# An antibody Fv modelled against a bacterial family 2 glycosyltransferase

## The starting interface

The starting design was an antibody Fv that sat against a bacterial glycosyltransferase family 2 protein almost entirely through its heavy chain. All structures and binding outcomes described here were predicted by a model, and none was measured.

Target sequence, possibly only part of the protein: MMDNFPSVSIVIVNLNGKHHLHDCFQSIQRLNYPKDKIEVILVDNGSTDGSVEYVSKKFSWVKLICN

Starting design: VH: EVQLVQSGAEVKKPGESLKISCRGSGYTNINFWIGWVRQMPGKGLEWMGIIHYLTSDTRYSPSFQGQVTISADKSINTAYLQWSSLKASDTAMYYCARAEYILLLEVLTFQYWGQGTLVTVSS VL: DIQMTQSPSSLSASVGDRVTITCRASQSIGSYLNWYQQKPGKTPKLLIYAASYLYSGVPSRFSGSGSGTDFTLTISSLQPEDFATYYCQQVYDEDNLSFGQGTKVEIK

Structure prediction before any mutation:
């Protein structure tokens, strides 16, 4: 009930941006914020560059939604 | 909401093959695993193995390696557990469960469970 | 292989009692431990993840503690619907997500 750190959802939209995803998610992991209070959602809009496979393997904690 | 529906109960004889299924629905997040868990009559839960929905990466408990095959068909959102030759000792309840990592904690958890498939193997 | 040993194997308690169940890992697993409840004839359900985090929708009378090798599930005030078997599961070694043998809780 008493919570100084509200829950946060970070939504990232992606289309063929694989080359940016590593630094983006790694930066989120380094945030000075409780890890039990952050969810991260990648919304992929039909990438063909291997973005979805890359994220599922390298950032297992990311929720994936494919449009 | 996520739902897992398993195939119906089976009564088999030793030596017969069997493939049971776990069909999922209600997905928005597709970054998950499907695991199989055995519960022998009156006994506890035993982890058998898991398969990743997207990559088909498959891992087996050492106790079940070579004893069963875990597979998936993404086109129909279905995972399978398969025996080539059943034994009487395979009589048990078999659960499928969906596992995901929770938040940035990176802790794999079995959050959604199928209703179970009772497999009876007797002469 | 990481072996998970629960104690006691079974217990009987009255409604309102504080119930404590322990789980011991054969090697350190950090906080990579989950707790599940299975009522008779029903499917398991997740209670606690990462040793101490309460899963959504689980009553606040349930709590988890511990790290390393020794873990505890506590029910602060036992209710009739808590008659069930409780399982710990280590998720440190993702190549063998082993369960404890279970603790059966019976209401007197």
């Amino acid at each position: 009930m008493m919570d100084n750190f509200p829950s946060v959802s970070i939504v990232i939209v992606n289309l063929n941006g694989k080359h940016h995803l590593h630094d983006c998610f790694q930066s989120i992991q380094r945030l000075n914020y409780p890890k039990d209070k952050i969810e991260v959602i990648l919304v992929d809009n039909g990438s063909t560059d291997g973005s979805v496979e890359y994220v599922s393997k390298k950032f297992s904690w990311v929720k994936l939604i494919c449009n | 909401e996520v739902q897992l529906v398993q195939s119906g109960a089976e009564v088999k004889k030793p030596g017969e093959s069997l493939k049971i299924s776990c069909r999922g629905s209600g997905y928005t997040n597709i970054n998950f695993w499907i695991g199989w868990v055995r519960q022998m009559p009156g006994k506890g839960l035993e982890w058998m193995g898991i398969i990743h929905y997207l990559t088909s990466d498959t891992r087996y408990s050492p106790s079940f390696q070579g004893q069963v095959t875990i597979s998936a068909d993404k086109s129909i959102n279905t995972a399978y557990l398969q025996w080539s030759s059943l034994k009487a000792s395979d009589t048990a309840m078999y659960y499928c469960a969906r596992a995901e990592y929770i938040l940035l904690l990176e802790v794999l958890t079995f959050q959604y469970w199928g209703q179970g498939t009772l497999v009876t193997v007797s002469s | 292989d990481i072996q998970m040993t629960q104690s006691p194997s079974s217990l009987s308690a009255s409604v309102g009692d504080r119930v404590t169940i322990t789980c011991r890992a054969s090697q350190s697993i950090g906080s990579y431990l989950n707790w599940y409840q299975q009522k008779p004839g029903k499917t398991p359900k997740l209670l606690i993840y990462a040793a101490s985090y309460l899963y959504s929708g689980v009553p606040s009378r349930f709590s988890g503690s511990g790290s390393g090798t020794d873990f505890t599930l506590t029910i602060s005030s036992l209710q009739p619907e808590d008659f069930a078997t409780y399982y710990c599961q280590q998720v440190y070694d993702e190549d063998n997500l082993s369960f404890g043998q279970g603790t059966k809780v019976e209401i007197k």

Binder residues carry the prefix H: for the heavy chain or L: for the light chain, and residues without a prefix belong to the target. Numbering runs sequentially along each chain and follows no antibody scheme.

CDR-H1 lay along a target strand. H:Asn29 rested on Lys63, H:Ile30 formed a main-chain hydrogen bond with Leu64, and H:Asn31 bonded to the backbone of Ser60 and Val62. In CDR-H2, H:Thr55 met the helical residue Lys57. CDR-H3 spanned the surface from Trp61 to Asp36: H:Leu104 lay among Ile28, Lys35, Ile38 and Trp61, while H:Glu106 hydrogen-bonded to Gln29 and Trp61. The light chain reached Asp36 through L:Tyr53.

Each design was made from, and compared with, the best one so far, called the template.

## The target strand and the surface around Ile38

The first design carried H:Asn29→Met, replacing an amide that lay against Lys63 and hydrogen-bonded to the Leu64 backbone. By the model, it was less likely to bind, and the starting design remained the template. Methionine touched Ile41, Lys63 and Ile65 but lacked the hydrogen bond, which suggests that wider nonpolar contact did not compensate for a polar link to the strand.

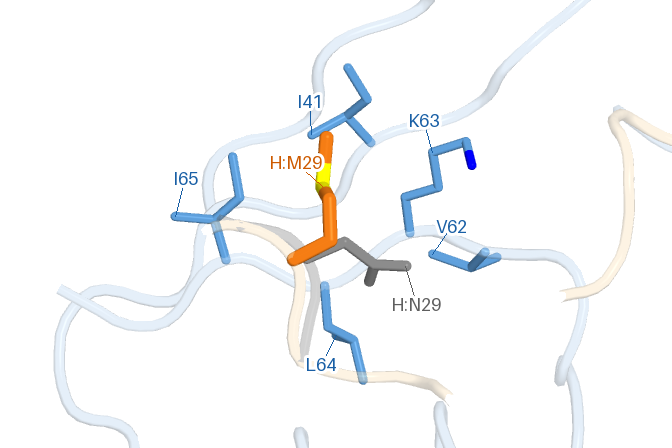
H:Asn29→Met beside Ile41, Lys63, Leu64 and Ile65, with the old side chain in gray, the new one in orange and target residues in blue. Here and below, any dashes link polar atoms that lie close in one sampled model; the discussion ignores those that don't recur across predictions.

H:Ile30→Leu/H:Asn31→Tyr altered the next two positions. The isoleucine had rested on Leu64 and Cys66, and the asparagine had touched Ser56 and Leu64 while bonding to the Ser60 and Val62 backbone. The predicted loss was large, and the pair was discarded. The model could not place this binder reliably. A bulky ring may have been unable to reproduce the asparagine's hydrogen bonds, although the leucine could also have contributed.

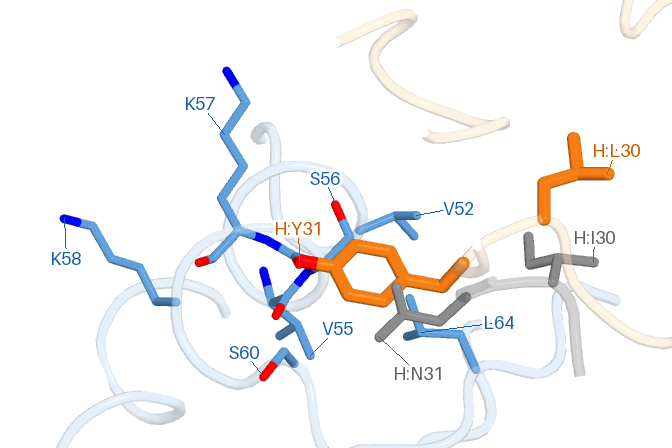
H:Ile30→Leu/H:Asn31→Tyr laid onto the template's pose, near Val55, Ser56, Ser60 and Leu64.

In H:Thr55→Gln/H:Leu104→Trp, the threonine had met Lys57, and the leucine had combined its largely nonpolar contacts with a main-chain hydrogen bond to Lys35. Binding became less likely in the model, so neither mutation was kept. Glutamine gained a hydrogen bond to Ser56 and tryptophan reached Val40, but the bond to Lys35 disappeared, as did that between H:Glu106 and Trp61. Both flanking leucines also lost contacts, so the large indole may have displaced the loop.

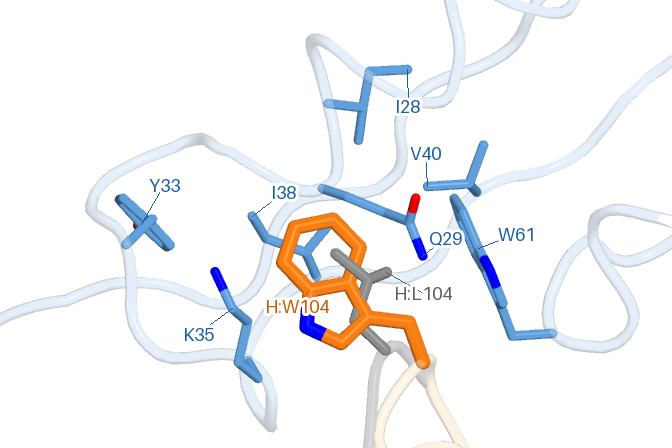
H:Leu104→Trp among Ile28, Lys35, Ile38, Val40 and Trp61.

H:Leu103→Gly removed a side chain that had lain across Asp36, Ile38 and Glu39. This gave a predicted gain, and the design became the template. Glycine only grazed Lys35, Ile38 and Trp61. A hydrophobic group may have been poorly suited to two acidic neighbours, or glycine's flexible backbone may have let the loop settle more easily.

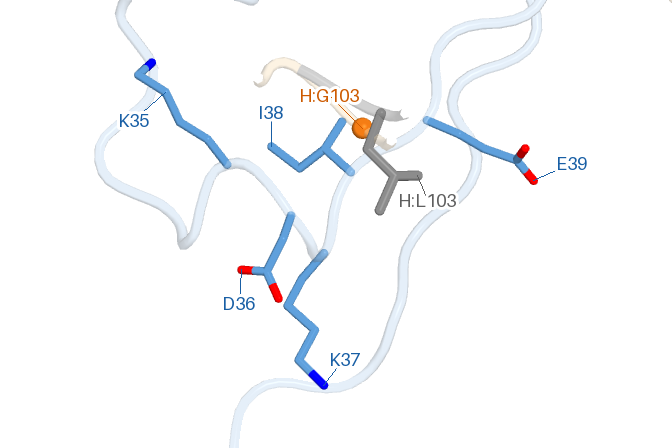
H:Leu103→Gly beside Asp36, Ile38 and Glu39.

The next design, H:Leu105→Trp, enlarged a residue that touched Lys35 and Asp36. It produced a predicted loss and was set aside. Tryptophan met the same residues, so its bulk found no new partner, but the contacts do not explain the decline.

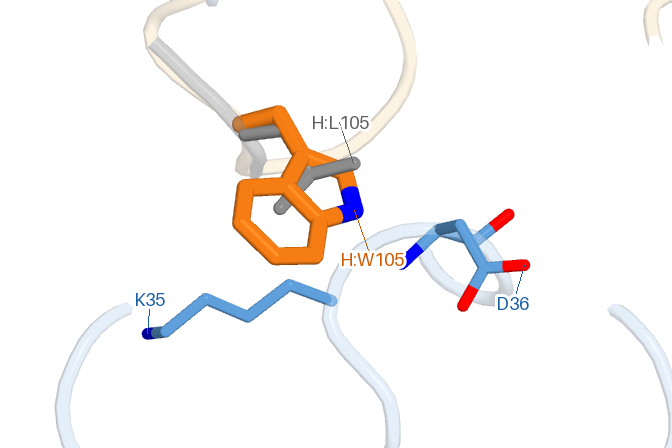
H:Leu105→Trp against Lys35 and Asp36.

## Contacts shared among the heavy-chain loops

H:Ile30→Tyr/H:Leu104→Val changed both the residue lying on Leu64 and Cys66 and the one lying among Ile28, Lys35, Ile38 and Trp61. The model judged this design far less likely to bind, and the template stood. Tyrosine kept the main-chain bond but lost the packing against Leu64 and Cys66. Valine no longer reached Ile28, although it touched Gln29 and added a backbone bond to Ile38. Elsewhere, L:Tyr49 bonded to Asp36 and H:Asn31 left Ser56. Lost hydrophobic contact, at either site or both, probably outweighed the new hydrogen bonds.

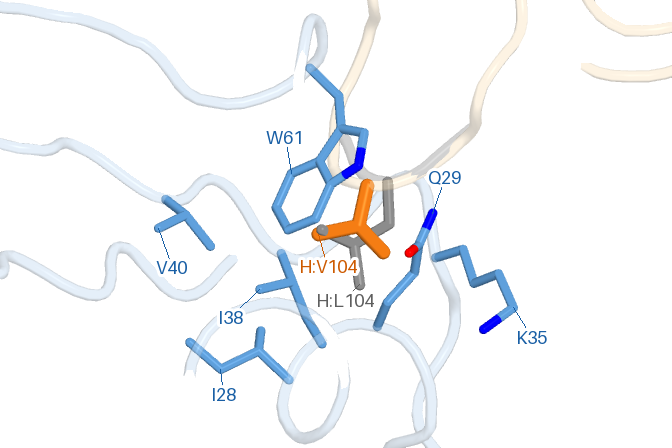
H:Leu104→Val with Ile28, Gln29, Lys35, Ile38 and Trp61.

H:Asn29→Lys/H:Leu104→Glu put charges in place of the amide bonded to Leu64 and the leucine beside Ile38 and Trp61. A large predicted loss followed, and both were dropped. No dependable binding arrangement emerged. Burying a carboxylate among nonpolar groups is usually costly and offers a plausible cause, but the lysine's effect could not be separated.

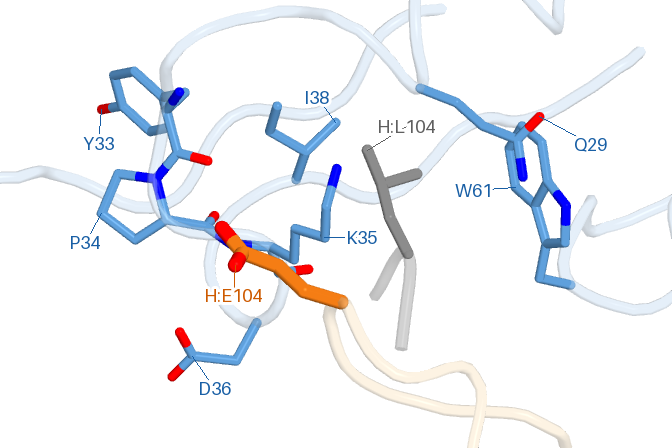
H:Leu104→Glu superimposed on the template's pose, near Lys35, Asp36, Ile38 and Trp61.

In H:Leu54→Asn/H:Tyr101→Leu, the original leucine had only brushed Val52, Ser56 and Leu64, whereas the tyrosine had covered Ser60 and Trp61. The design was less likely to bind, by the model, and was not retained. H:Asn54 bonded to Ser56, and H:Leu101 kept the tyrosine's partners. H:Asn31 exchanged its Ser56 contact for contacts with Phe59 and Ser60, and H:Trp33 also met Ser60. Either this rearrangement or the loss of an aromatic ring beside Trp61 might have been responsible.

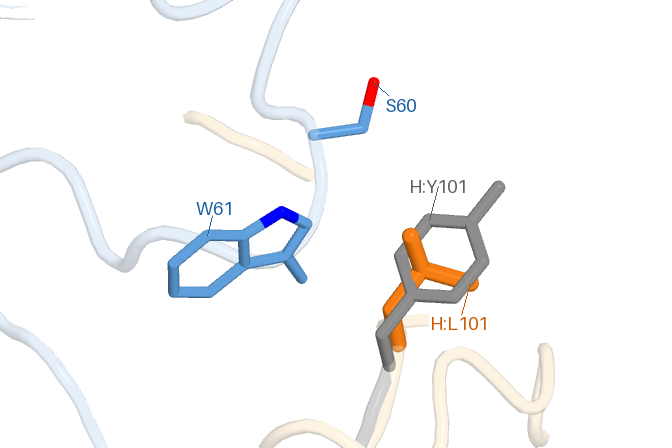
H:Tyr101→Leu next to Ser60 and Trp61.

H:Tyr101→Glu/H:Leu105→Tyr replaced the ring over Ser60 and Trp61 together with the leucine on Lys35 and Asp36. The result was a predicted loss, leaving the template unchanged. Both positions kept their partners, and glutamate added hydrogen bonds to Ser60 and the Trp61 backbone. Those bonds may not have repaid the cost of stripping water from a charge, or an aromatic residue at H:105 may again have been unfavourable.

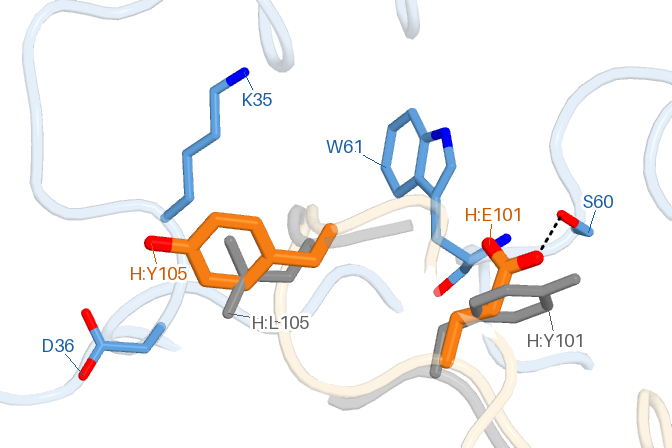
H:Tyr101→Glu/H:Leu105→Tyr with Lys35, Asp36, Ser60 and Trp61.

## The Leu64 backbone and the flank of CDR-H3

H:Asn29→Gln/L:Gly30→Ser lengthened the amide that met Lys63 and Leu64, and changed a light-chain residue with no consistent target contact. The model found this design more likely to bind, and both mutations joined H:Gly103 in the template. Glutamine preserved the Lys63 contact and the bond to the Leu64 backbone, while serine made no lasting contact. The contacts therefore neither explain the gain nor assign it to one mutation.

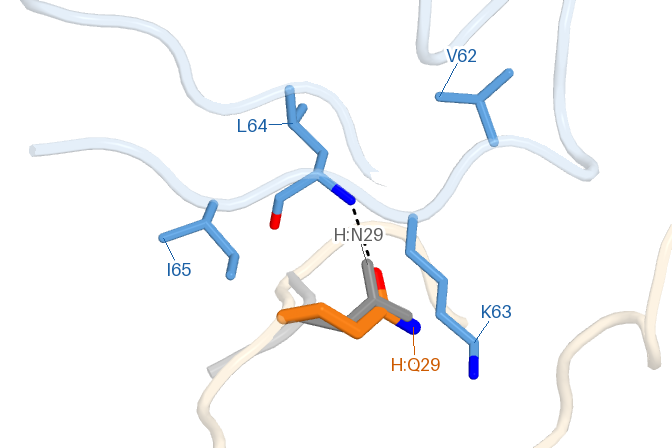
H:Asn29→Gln along Val62, Lys63, Leu64 and Ile65.

H:Gly103→Leu restored the original side chain where glycine had lightly touched Lys35, Ile38 and Trp61. It brought a predicted loss, so glycine stayed. Leucine again lay across Asp36, Ile38 and Glu39, supporting the inference that this side chain cost more than its contacts returned.

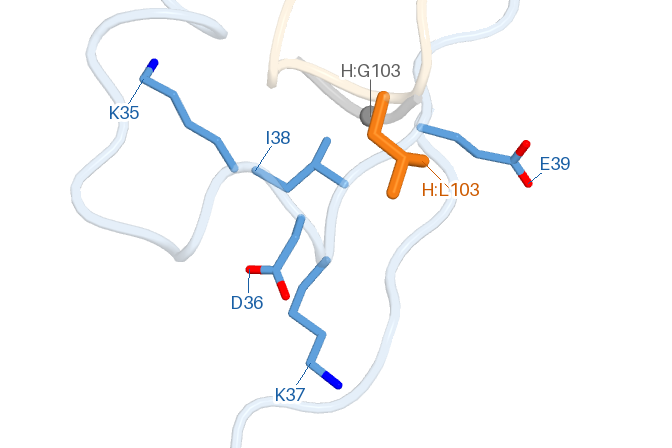
H:Gly103→Leu facing Asp36, Ile38 and Glu39.

H:Gln29→Asn/H:Tyr101→Arg shortened the amide at Lys63 and Leu64 and replaced the ring on Ser60 and Trp61. Predicted binding was essentially unchanged, and the template was kept. Asparagine made the same contacts as glutamine, and arginine retained the tyrosine's partners while bonding to Ser60. H:Thr28 gained contact with Ile65 as H:Leu105 lost Asp36. The flat guanidinium group may have substituted for the ring, though opposing effects could have cancelled.

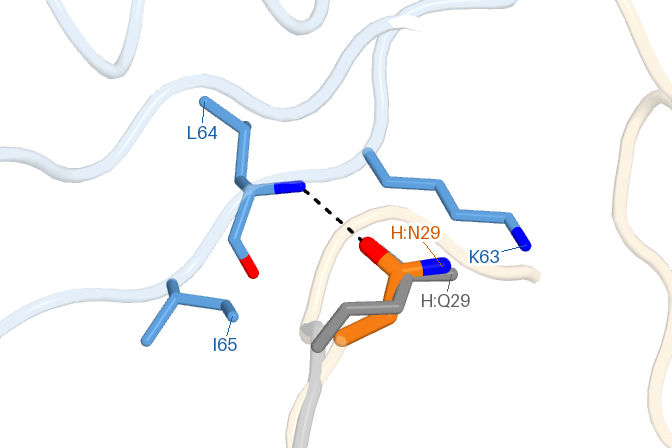
H:Gln29→Asn beside Lys63, Leu64 and Ile65.

## Between the strand and the helix at Ser56

In H:Thr28→Ile/H:Asn31→Asp, the threonine had skimmed Leu64 and Ile65, and the asparagine had touched Ser56 and bonded to the Ser60 and Val62 backbone. Binding was far less likely by the model, and neither mutation was carried forward. Isoleucine settled against Ile65, but aspartate shifted to Lys63 and Leu64, bonding to the Leu64 backbone while H:Gln29 lost its own bond there. Unlike asparagine, a charged aspartate side chain cannot donate hydrogen bonds, which may explain the departure from Ser60 and Val62.

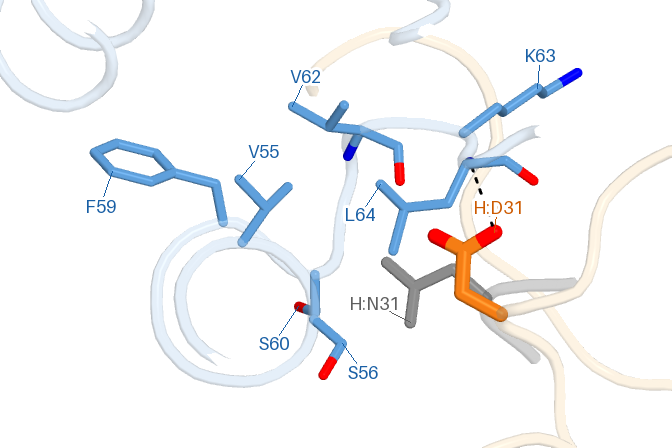
H:Asn31→Asp among Ser56, Ser60, Val62, Lys63 and Leu64.

H:Thr55→Tyr changed a residue that, in this template, made only faint contact with Ser56. The prediction stayed about level, and threonine was retained. Tyrosine lay against Ser56 and Lys57, so greater contact with the helix was apparently insufficient by itself.

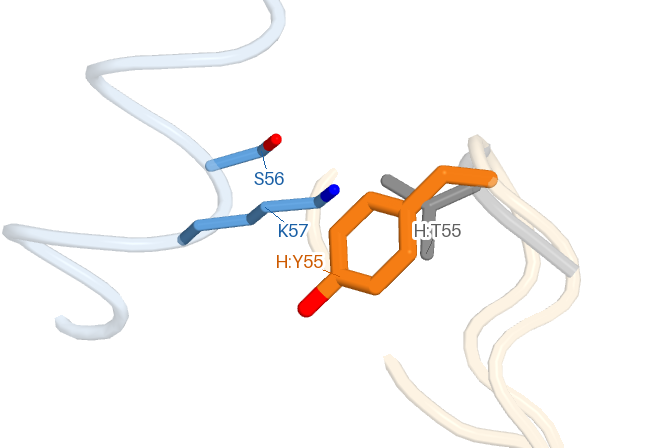
H:Thr55→Tyr beside Ser56 and Lys57.

H:Gln29→Asn/H:Glu100→Asp shortened both the amide at Lys63 and Leu64 and an acid with no stable target partner. The model saw no appreciable difference, and the template stood. Asparagine kept the strand contacts, and aspartate likewise found no steady partner. Either amide therefore seemed acceptable at H:29.

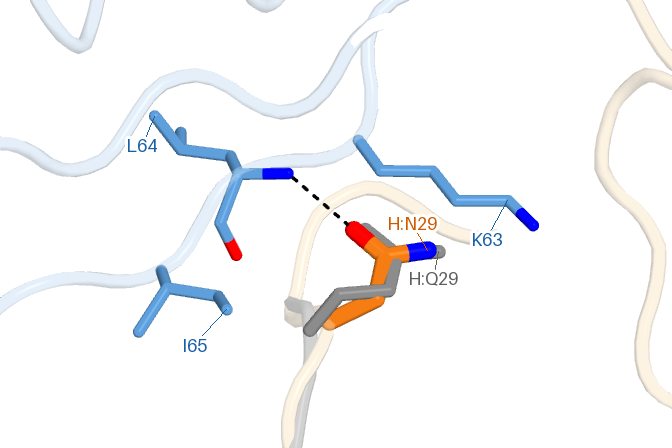
H:Gln29→Asn with the strand residues Lys63, Leu64 and Ile65.

H:Thr55→His introduced an imidazole where threonine just reached Ser56. This design was more likely to bind, by the model, and became the template. Histidine rested against Ser56 and Lys57, as tyrosine had, so the contacts alone do not account for the gain. Its smaller, more polar ring may have fitted this polar face of the helix better.

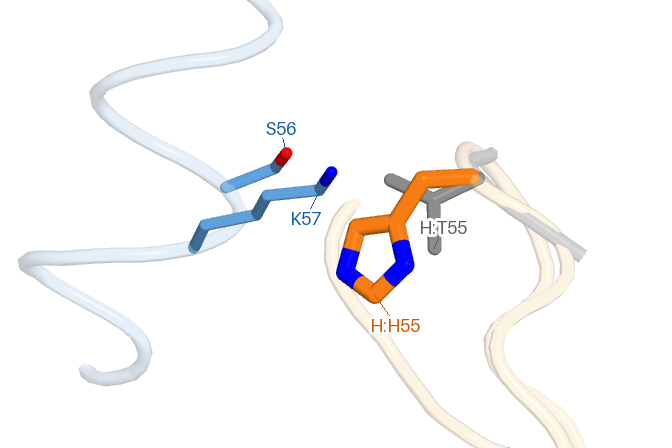
H:Thr55→His beside Ser56 and Lys57.

H:Asn31→Glu replaced the amide that touched Ser56 and Leu64 and bonded to the Ser60 and Val62 backbone. The predicted loss was large, and asparagine was kept. Glutamate contacted Ser56, Ser60 and Leu64 and hydrogen-bonded to Ser56, but the original backbone bonds were gone. This single mutation isolated the position and, in agreement with the tyrosine and aspartate designs, suggested a need for a compact hydrogen-bond donor.

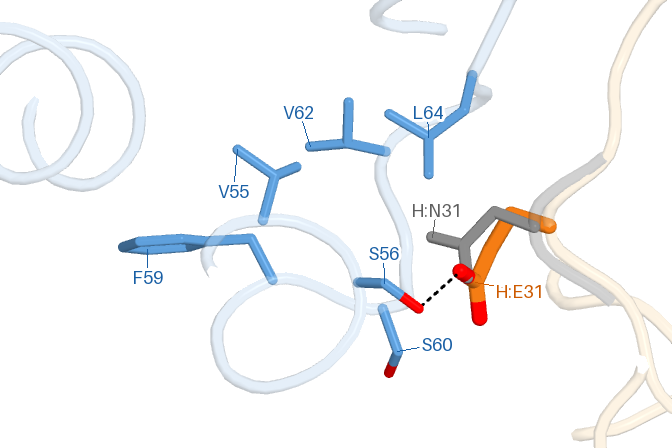
H:Asn31→Glu among Ser56, Ser60, Val62 and Leu64.

## The interface as a whole

The best design carried H:Asn29→Gln/H:Thr55→His/H:Leu103→Gly/L:Gly30→Ser. By the model it was far more likely to bind than the starting design, although its interface was predicted with only moderate confidence.

Final design: VH: EVQLVQSGAEVKKPGESLKISCRGSGYTQINFWIGWVRQMPGKGLEWMGIIHYLHSDTRYSPSFQGQVTISADKSINTAYLQWSSLKASDTAMYYCARAEYIGLLEVLTFQYWGQGTLVTVSS VL: DIQMTQSPSSLSASVGDRVTITCRASQSISSYLNWYQQKPGKTPKLLIYAASYLYSGVPSRFSGSGSGTDFTLTISSLQPEDFATYYCQQVYDEDNLSFGQGTKVEIK

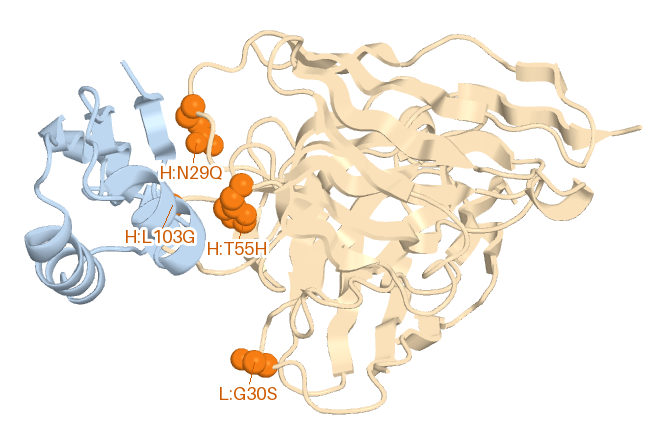
The final complex, with the target in pale blue, the binder in pale orange and side chains that differ from the start as orange spheres.

The predictions favoured a binder that engaged the target strand through CDR-H1 and the hydrophobic patch through CDR-H3. At the strand, this meant an amide at H:29 for the Leu64 backbone, isoleucine at H:30 against Leu64 and Cys66, and especially asparagine at H:31 for the Ser60 and Val62 backbone. At the patch, it meant leucine at H:104, reaching Ile28, Ile38 and Trp61 while its main chain bonded to Lys35. The preferences at H:30 and H:104 rested only on paired mutations.

Around these anchors, the model favoured histidine at H:55, glycine at H:103, leucine at H:105 and tyrosine, or possibly arginine, at H:101. H:Glu106 and L:Tyr53 supplied further contacts but were never varied. The predictions argued against acids or a bulky ring at H:31, a larger, smaller or charged residue at H:104, aromatic residues at H:105, and leucine at H:103 beside Asp36 and Glu39. Added contacts brought no predicted gain when they came at the expense of the existing backbone hydrogen bonds or hydrophobic fit.